Engineer: The target is a heme NO-binding domain-containing protein from Cytophagales: MPVQRQPIPYFTASLFSPSVHGSIFILLKRYVQTQYDHSTWVRLVETSGLGALDFNHKEVYPDAHIYALVGHAAEMTGIPAEKLQEKFGEYLVPDLMYIYGKLVDPAWRTLDMIEHTESVMHKRVRQDHAENRPPVLDVTRVSSQEVQINYVSDRRMGALAVGIVRGLATYFDEADQIVVEPTTSENGEHVQIRVRRI

The starting nanobody, numbered sequentially along its chain, is: QLQLVESGGGLVQAGGSLRLSCTASGRAYYMGWFRQGPGKEREFVARINSMRGNTYYADSVKGRFTISRDNAKNTLYLQMNSLKSEDTAVYYCAALNLGGRFSRPDSLSWGKGTRVTVSS

Computed backbone of the complex, before any changes:
């Protein structure tokens, strides 16, 4: 889409698509500057080979850029990449919902939002599939009280999804009612996230 | 570390009104107010879900205080009406911007506080 008019169904899908919205990188920069400082951000970008880029909220960028930044952040801090991903996912949700929250059905809560994201992910995969790219996330509504998320990618970014789910529960005032149970394969490429209302 | 700056505290007569403000350096899931009166423990006053707008109040202030926000400015307000001498306290702005719970002080970012004194 040459015009970057993104309805709310696409905001979470952008995080797990081959083209990531520039706003995500602006938020990552802010997160690093807030948690550390500007010089840490500069070092991270230079180490990742991205020092010439000036991220723009009107543009999209390859998903490889976010994976490089997270991977090098883990090396720089000594913090496991999955923990950094989870924290960043939690950090993103307030700003993502500010941008897209007006377009969310007011009756939706955490599980509805996750399920709606699945519909967007499937539609986007078909639009991109002229290049035969498999879906990264698959979401199944198991019951009125449970969704299951299956993440499959060699990018090993399933913990980002866990962080977003926890953030959504907080956003909807459901943190005490939603249990998030990730199960991660040994190589980190397969993550099942069981999300239950109790 | 979310930066929170309170303003609007001061001296006010019983029965009067005062509005507190808190400006945040970024967005949060929840923002709210706590207060600490002389010789007392810090207590919850009010919170708001920053995007959904749901509000929650301590029983002691319900009906007298109104919490609101301006998300474009990352600013939180507390309108305090029908003030009583027992409302005298340092009022602290607090925010939850990462995972955790608003009821847990170690999950929150805190402002430095603004003093409210209610005189008879």

Analyst: All structures and binding changes discussed here are computational predictions, not experimental observations.

Engineer: What does N49K do to the nanobody?

Analyst: It ranks far lower than the start. Binder N49 hydrogen-bonds to target D173 and the backbone of Y171, while the lysine variant cannot be placed reliably. Lysine might suit a nearby acid, but is probably too long for those bonds.

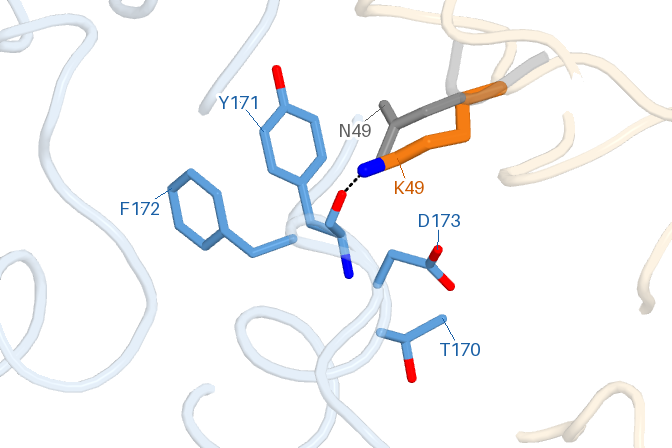
N49K is shown with the old side chain gray, the new one orange, and target T170, Y171, F172 and D173 blue. Here and below, any dashes link polar atoms that lie close in one sampled model; the text follows the consensus of the predictions, so the two can differ.

Engineer: What about N49L+R101I?

Analyst: A large predicted loss, with no dependable binding pose. Leucine cannot form the side-chain hydrogen bonds of binder N49, and isoleucine cannot keep R101's salt bridge to target D176. Either change could be responsible.

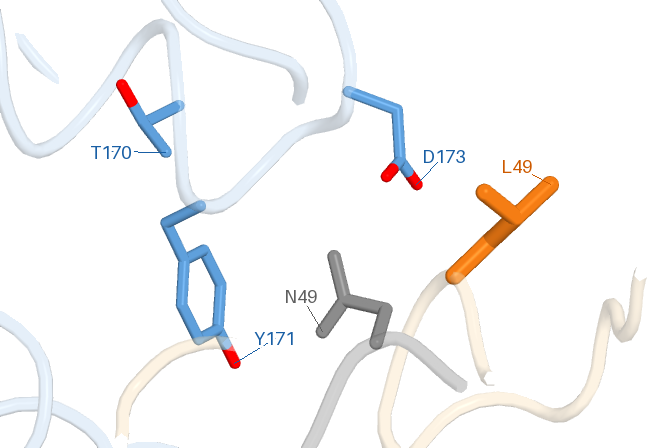
N49L is overlaid on the starting pose beside target T170, Y171 and D173.

Engineer: How does R52L fare?

Analyst: It comes out far behind in the prediction. Binder R52 lies against target Y171 and F172 and pairs with D173, though it also sits near the positive R109. The variant's placement is uncertain, but removing that repulsion apparently cannot make up for losing arginine's reach and polar contacts.

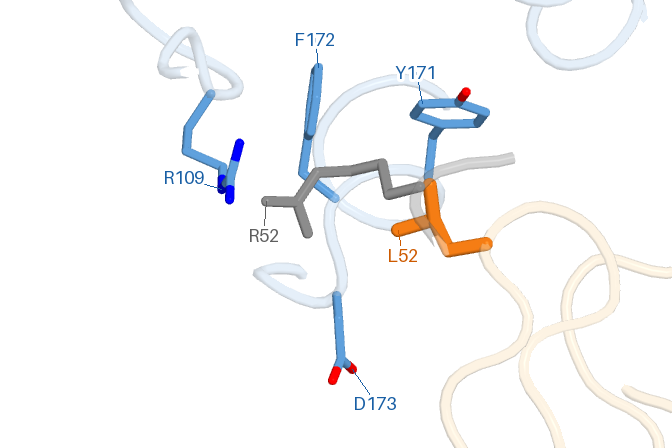
R52L appears with target R109, Y171, F172 and D173.

Engineer: And Y29L+Y30E?

Analyst: The pair is predicted to be strongly deleterious, leaving the pose unresolved. Binder Y29 hydrogen-bonds to the target's E90 backbone and nestles among E90, V93, P94, G167, T170 and Y171. Binder Y30 touches target T170 and hydrogen-bonds to D173. Leucine may underfill the first site and glutamate may repel D173, but this step cannot separate the two.

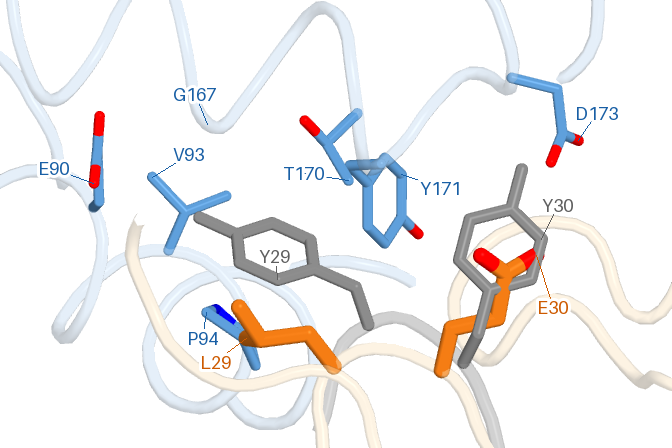
Y29L+Y30E is overlaid on the starting pose near target E90, P94, T170, Y171 and D173.

Engineer: What happens with G99A?

Analyst: It ranks far higher and becomes the parent sequence, the design that further changes build on. The backbone hydrogen bond to target E90 remains, and alanine adds packing against E90 and R166. Binder L98 now also touches target E90, and the backbone of binder G100 bonds to target T170. The methyl group probably fills a small gap and steadies the loop.

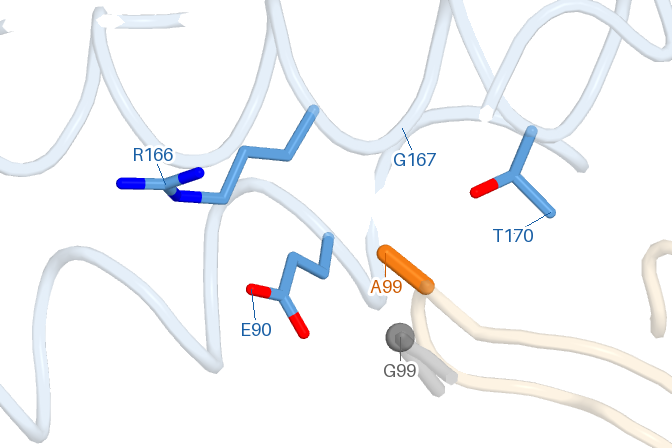
G99A is shown among target E90, R166, G167 and T170.

Engineer: What does R27W do on that parent?

Analyst: It is predicted to diminish binding sharply. Binder R27 runs along target P94, D95 and Y98, forming a salt bridge with D95. No reliable pose emerges with tryptophan, plausibly because it is bulky and offers that acid no positive charge.

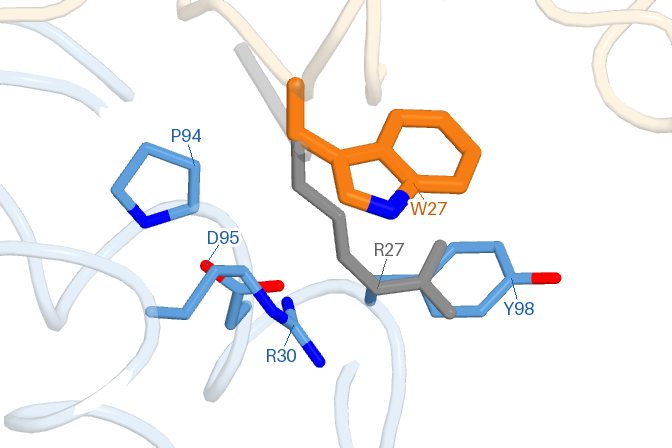
R27W appears beside target R30, P94, D95 and Y98.

Engineer: And Y30H?

Analyst: That is predicted to be neutral, so the parent keeps tyrosine. Histidine preserves the hydrogen bond to target D173, suggesting that either polar ring can serve. Meanwhile, the salt bridge to D173 passes from binder R52 to binder R47.

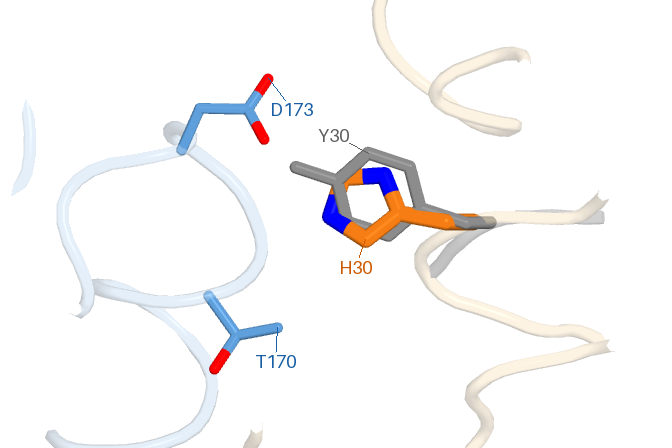
Y30H is drawn with target T170 and D173.

Engineer: How does R27Y+Y29V compare?

Analyst: It ranks far below the parent, without a trustworthy pose. Tyrosine cannot replace the salt bridge to target D95. Valine lacks both the ring that lay against target P94 and Y171 and the hydroxyl that reached the E90 backbone. Both losses may contribute.

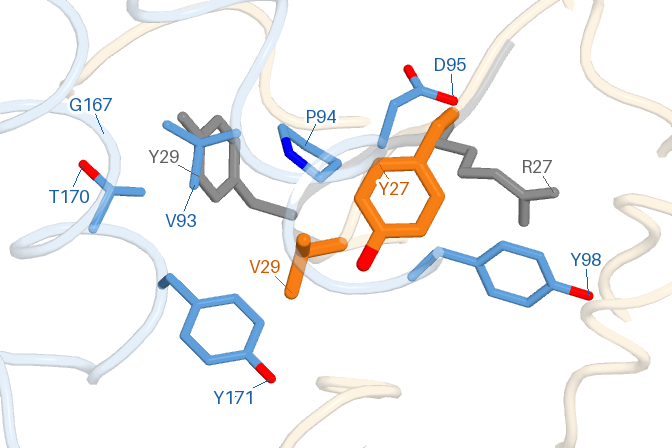
R27Y+Y29V is overlaid on the parent's pose near target V93, P94, D95, Y98 and Y171.

Engineer: What about Y29F+L98G?

Analyst: The predicted loss is large and the binding geometry unclear. Phenylalanine keeps the ring but cannot bond to the target's E90 backbone, while glycine removes the side chain resting on target E90 and Y91. Because they change together, the hydroxyl's own importance remains unknown.

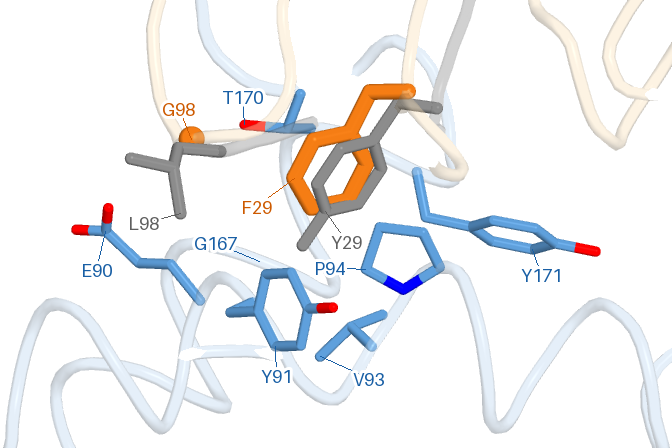
Y29F+L98G is shown with target E90, Y91, V93, P94 and Y171.

Engineer: And R27Y by itself?

Analyst: It falls far behind in the prediction, with no settled pose, so this change is damaging even without Y29V. Both aromatic replacements fare badly, which suggests that the stretch over target P94, D95 and Y98 favors a flexible, positive side chain.

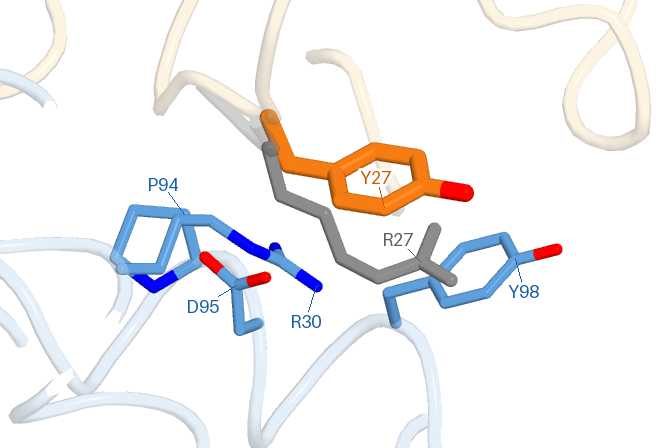
R27Y appears alongside target R30, P94, D95 and Y98.

Engineer: What does L98E give?

Analyst: A much lower rank. Glutamate gains a salt bridge with target K87, but gives up leucine's packing against E90 and Y91 and puts a negative charge near E90. Binder R27 also loses contact with target P94. Repulsion and lost packing probably outweigh the new ion pair.

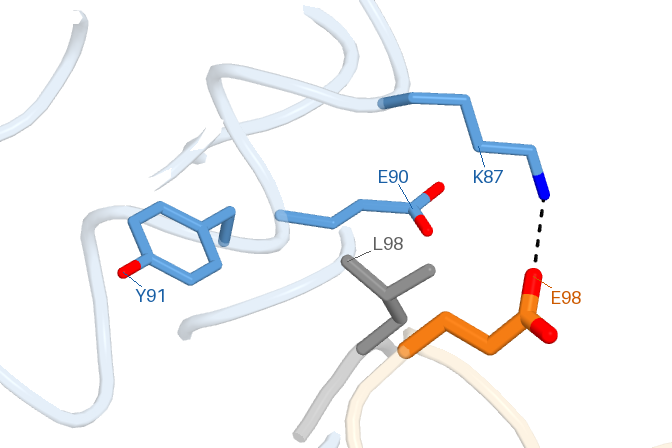
L98E is drawn with target K87, E90 and Y91.

Engineer: How about A99S?

Analyst: It is predicted to be strongly deleterious. Binder A99 fits against target E90 and R166, whereas the serine variant has no reliable placement. The space may be too tight for a hydroxyl, or offer it no hydrogen-bond partner.

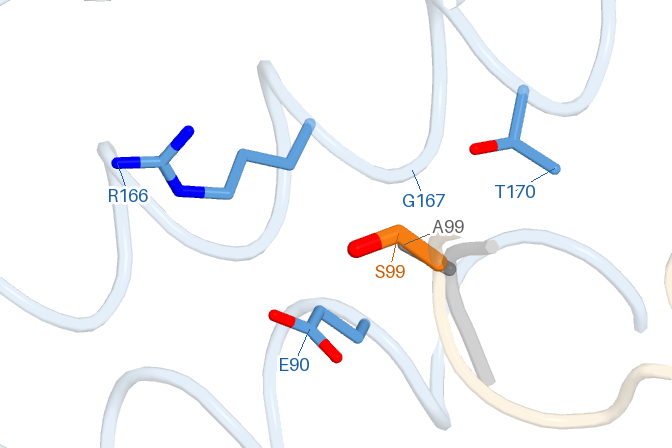
A99S is shown amid target E90, R166, G167 and T170.

Engineer: What comes of R101Y+P105Q?

Analyst: A predicted gain, and both changes enter the parent sequence. Binder residue 101 trades its salt bridge with target D176 for packing against A175 and D176 and a hydrogen bond to the A175 backbone. Neither proline nor glutamine at binder position 105 touches the target consistently. Tyrosine offers the more visible explanation, but the step does not isolate it, and glutamine could affect the loop's shape.

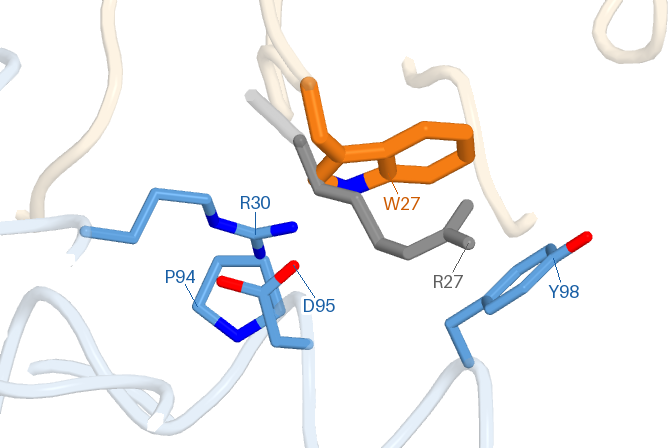
R27W appears with target R30, P94, D95 and Y98.

Engineer: One step comes between A99S and R101Y+P105Q, made on the parent carrying only G99A. How does that one, R27W+G100N, fare?

Analyst: It ranks far lower than that parent, with an uncertain pose, and is not kept. Tryptophan removes the charge paired with target D95, and asparagine replaces the glycine whose backbone bonds to target T170. R27W alone is already a large predicted loss, so G100N's share is unknown. The parent from here on carries G99A+R101Y+P105Q.

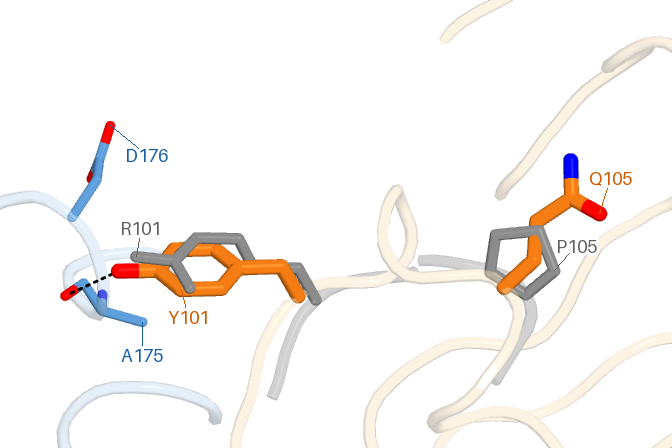
R101Y+P105Q is shown with target A175 and D176.

Engineer: What does A99G do on that parent?

Analyst: Reverting is predicted to diminish binding greatly. The backbone bond to target E90 survives, but alanine's packing against E90 and R166 disappears, and a regained contact between binder Y29 and target E90 does not compensate. With glycine and serine both behind, a methyl group seems to fit best.

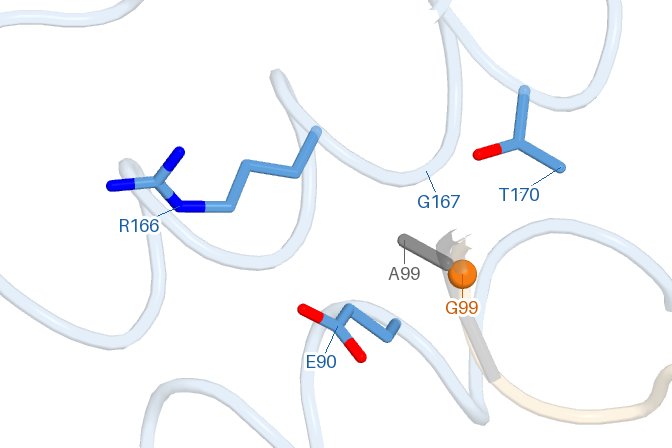
A99G appears among target E90, R166, G167 and T170.

Engineer: And N49F?

Analyst: It comes out far behind in the prediction and cannot be positioned with confidence. Phenylalanine cannot reproduce asparagine's hydrogen bonds to target D173 and the Y171 backbone. Together with the lysine and leucine variants, this suggests a need for a compact polar residue.

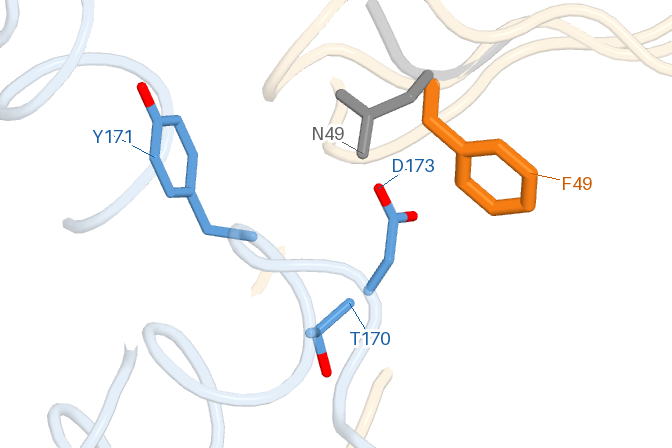
N49F is overlaid on the parent's pose beside target T170, Y171 and D173.

Engineer: What about N97F?

Analyst: It is predicted to boost binding and joins the parent sequence. Binder N97 only grazes target E90 and Y91, whereas phenylalanine rests against Y91, probably adding useful contact between the rings. Elsewhere, binder Q3 gains contact with target T34, and binder R52 loses contact with target F172.

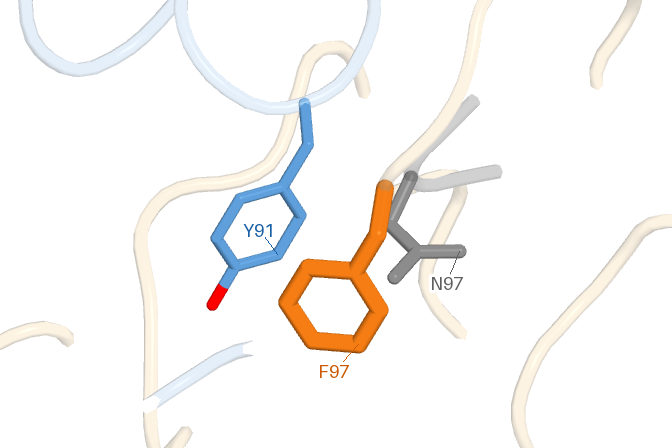
N97F is drawn next to target Y91.

Engineer: How does G100Q fare?

Analyst: It is a large predicted loss, with no dependable pose. Binder G100 bonds through its backbone to target T170. A side chain may crowd that approach or disfavor a backbone shape that glycine adopts easily.

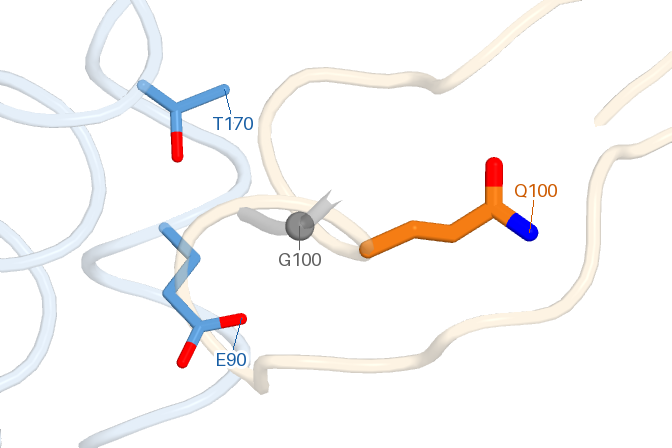
G100Q is overlaid on the parent's pose near target E90 and T170.

Engineer: Which design is best overall?

Analyst: The one carrying N97F+G99A+R101Y+P105Q, which ranks far above the start and has a confidently predicted interface: QLQLVESGGGLVQAGGSLRLSCTASGRAYYMGWFRQGPGKEREFVARINSMRGNTYYADSVKGRFTISRDNAKNTLYLQMNSLKSEDTAVYYCAALFLAGYFSRQDSLSWGKGTRVTVSS

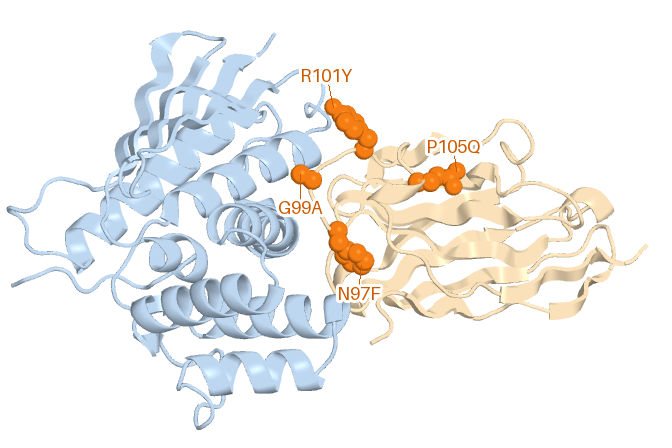
The whole final complex shows the target in pale blue and the binder in pale orange, with side chains that differ from the start as orange spheres.

Engineer: What does this target want from a binder?

Analyst: The predictions favor a closely fitted binder loop at positions 97 to 101. That means hydrophobic F97 and L98 against target Y91, alanine at 99 against target E90 and R166, and glycine at 100 for the backbone bond to target T170. Binder Y101 against target A175 and D176 is also favored, though it is only assessed together with Q105.

Outside that loop, they favor keeping binder R27 to pair with target D95, Y29 in the patch around target P94 and Y171, and a hydrogen-bonding ring at 30 facing target D173. Binder N49 and R52 are worth retaining too, although their bonds to D173 are absent from the final model, so contacts only partly explain their sensitivity.

On the binder, the predictions argue against aromatics at 27, bulky residues at 49, leucine at 52, an acid at 98, glycine or serine at 99, and glutamine at 100.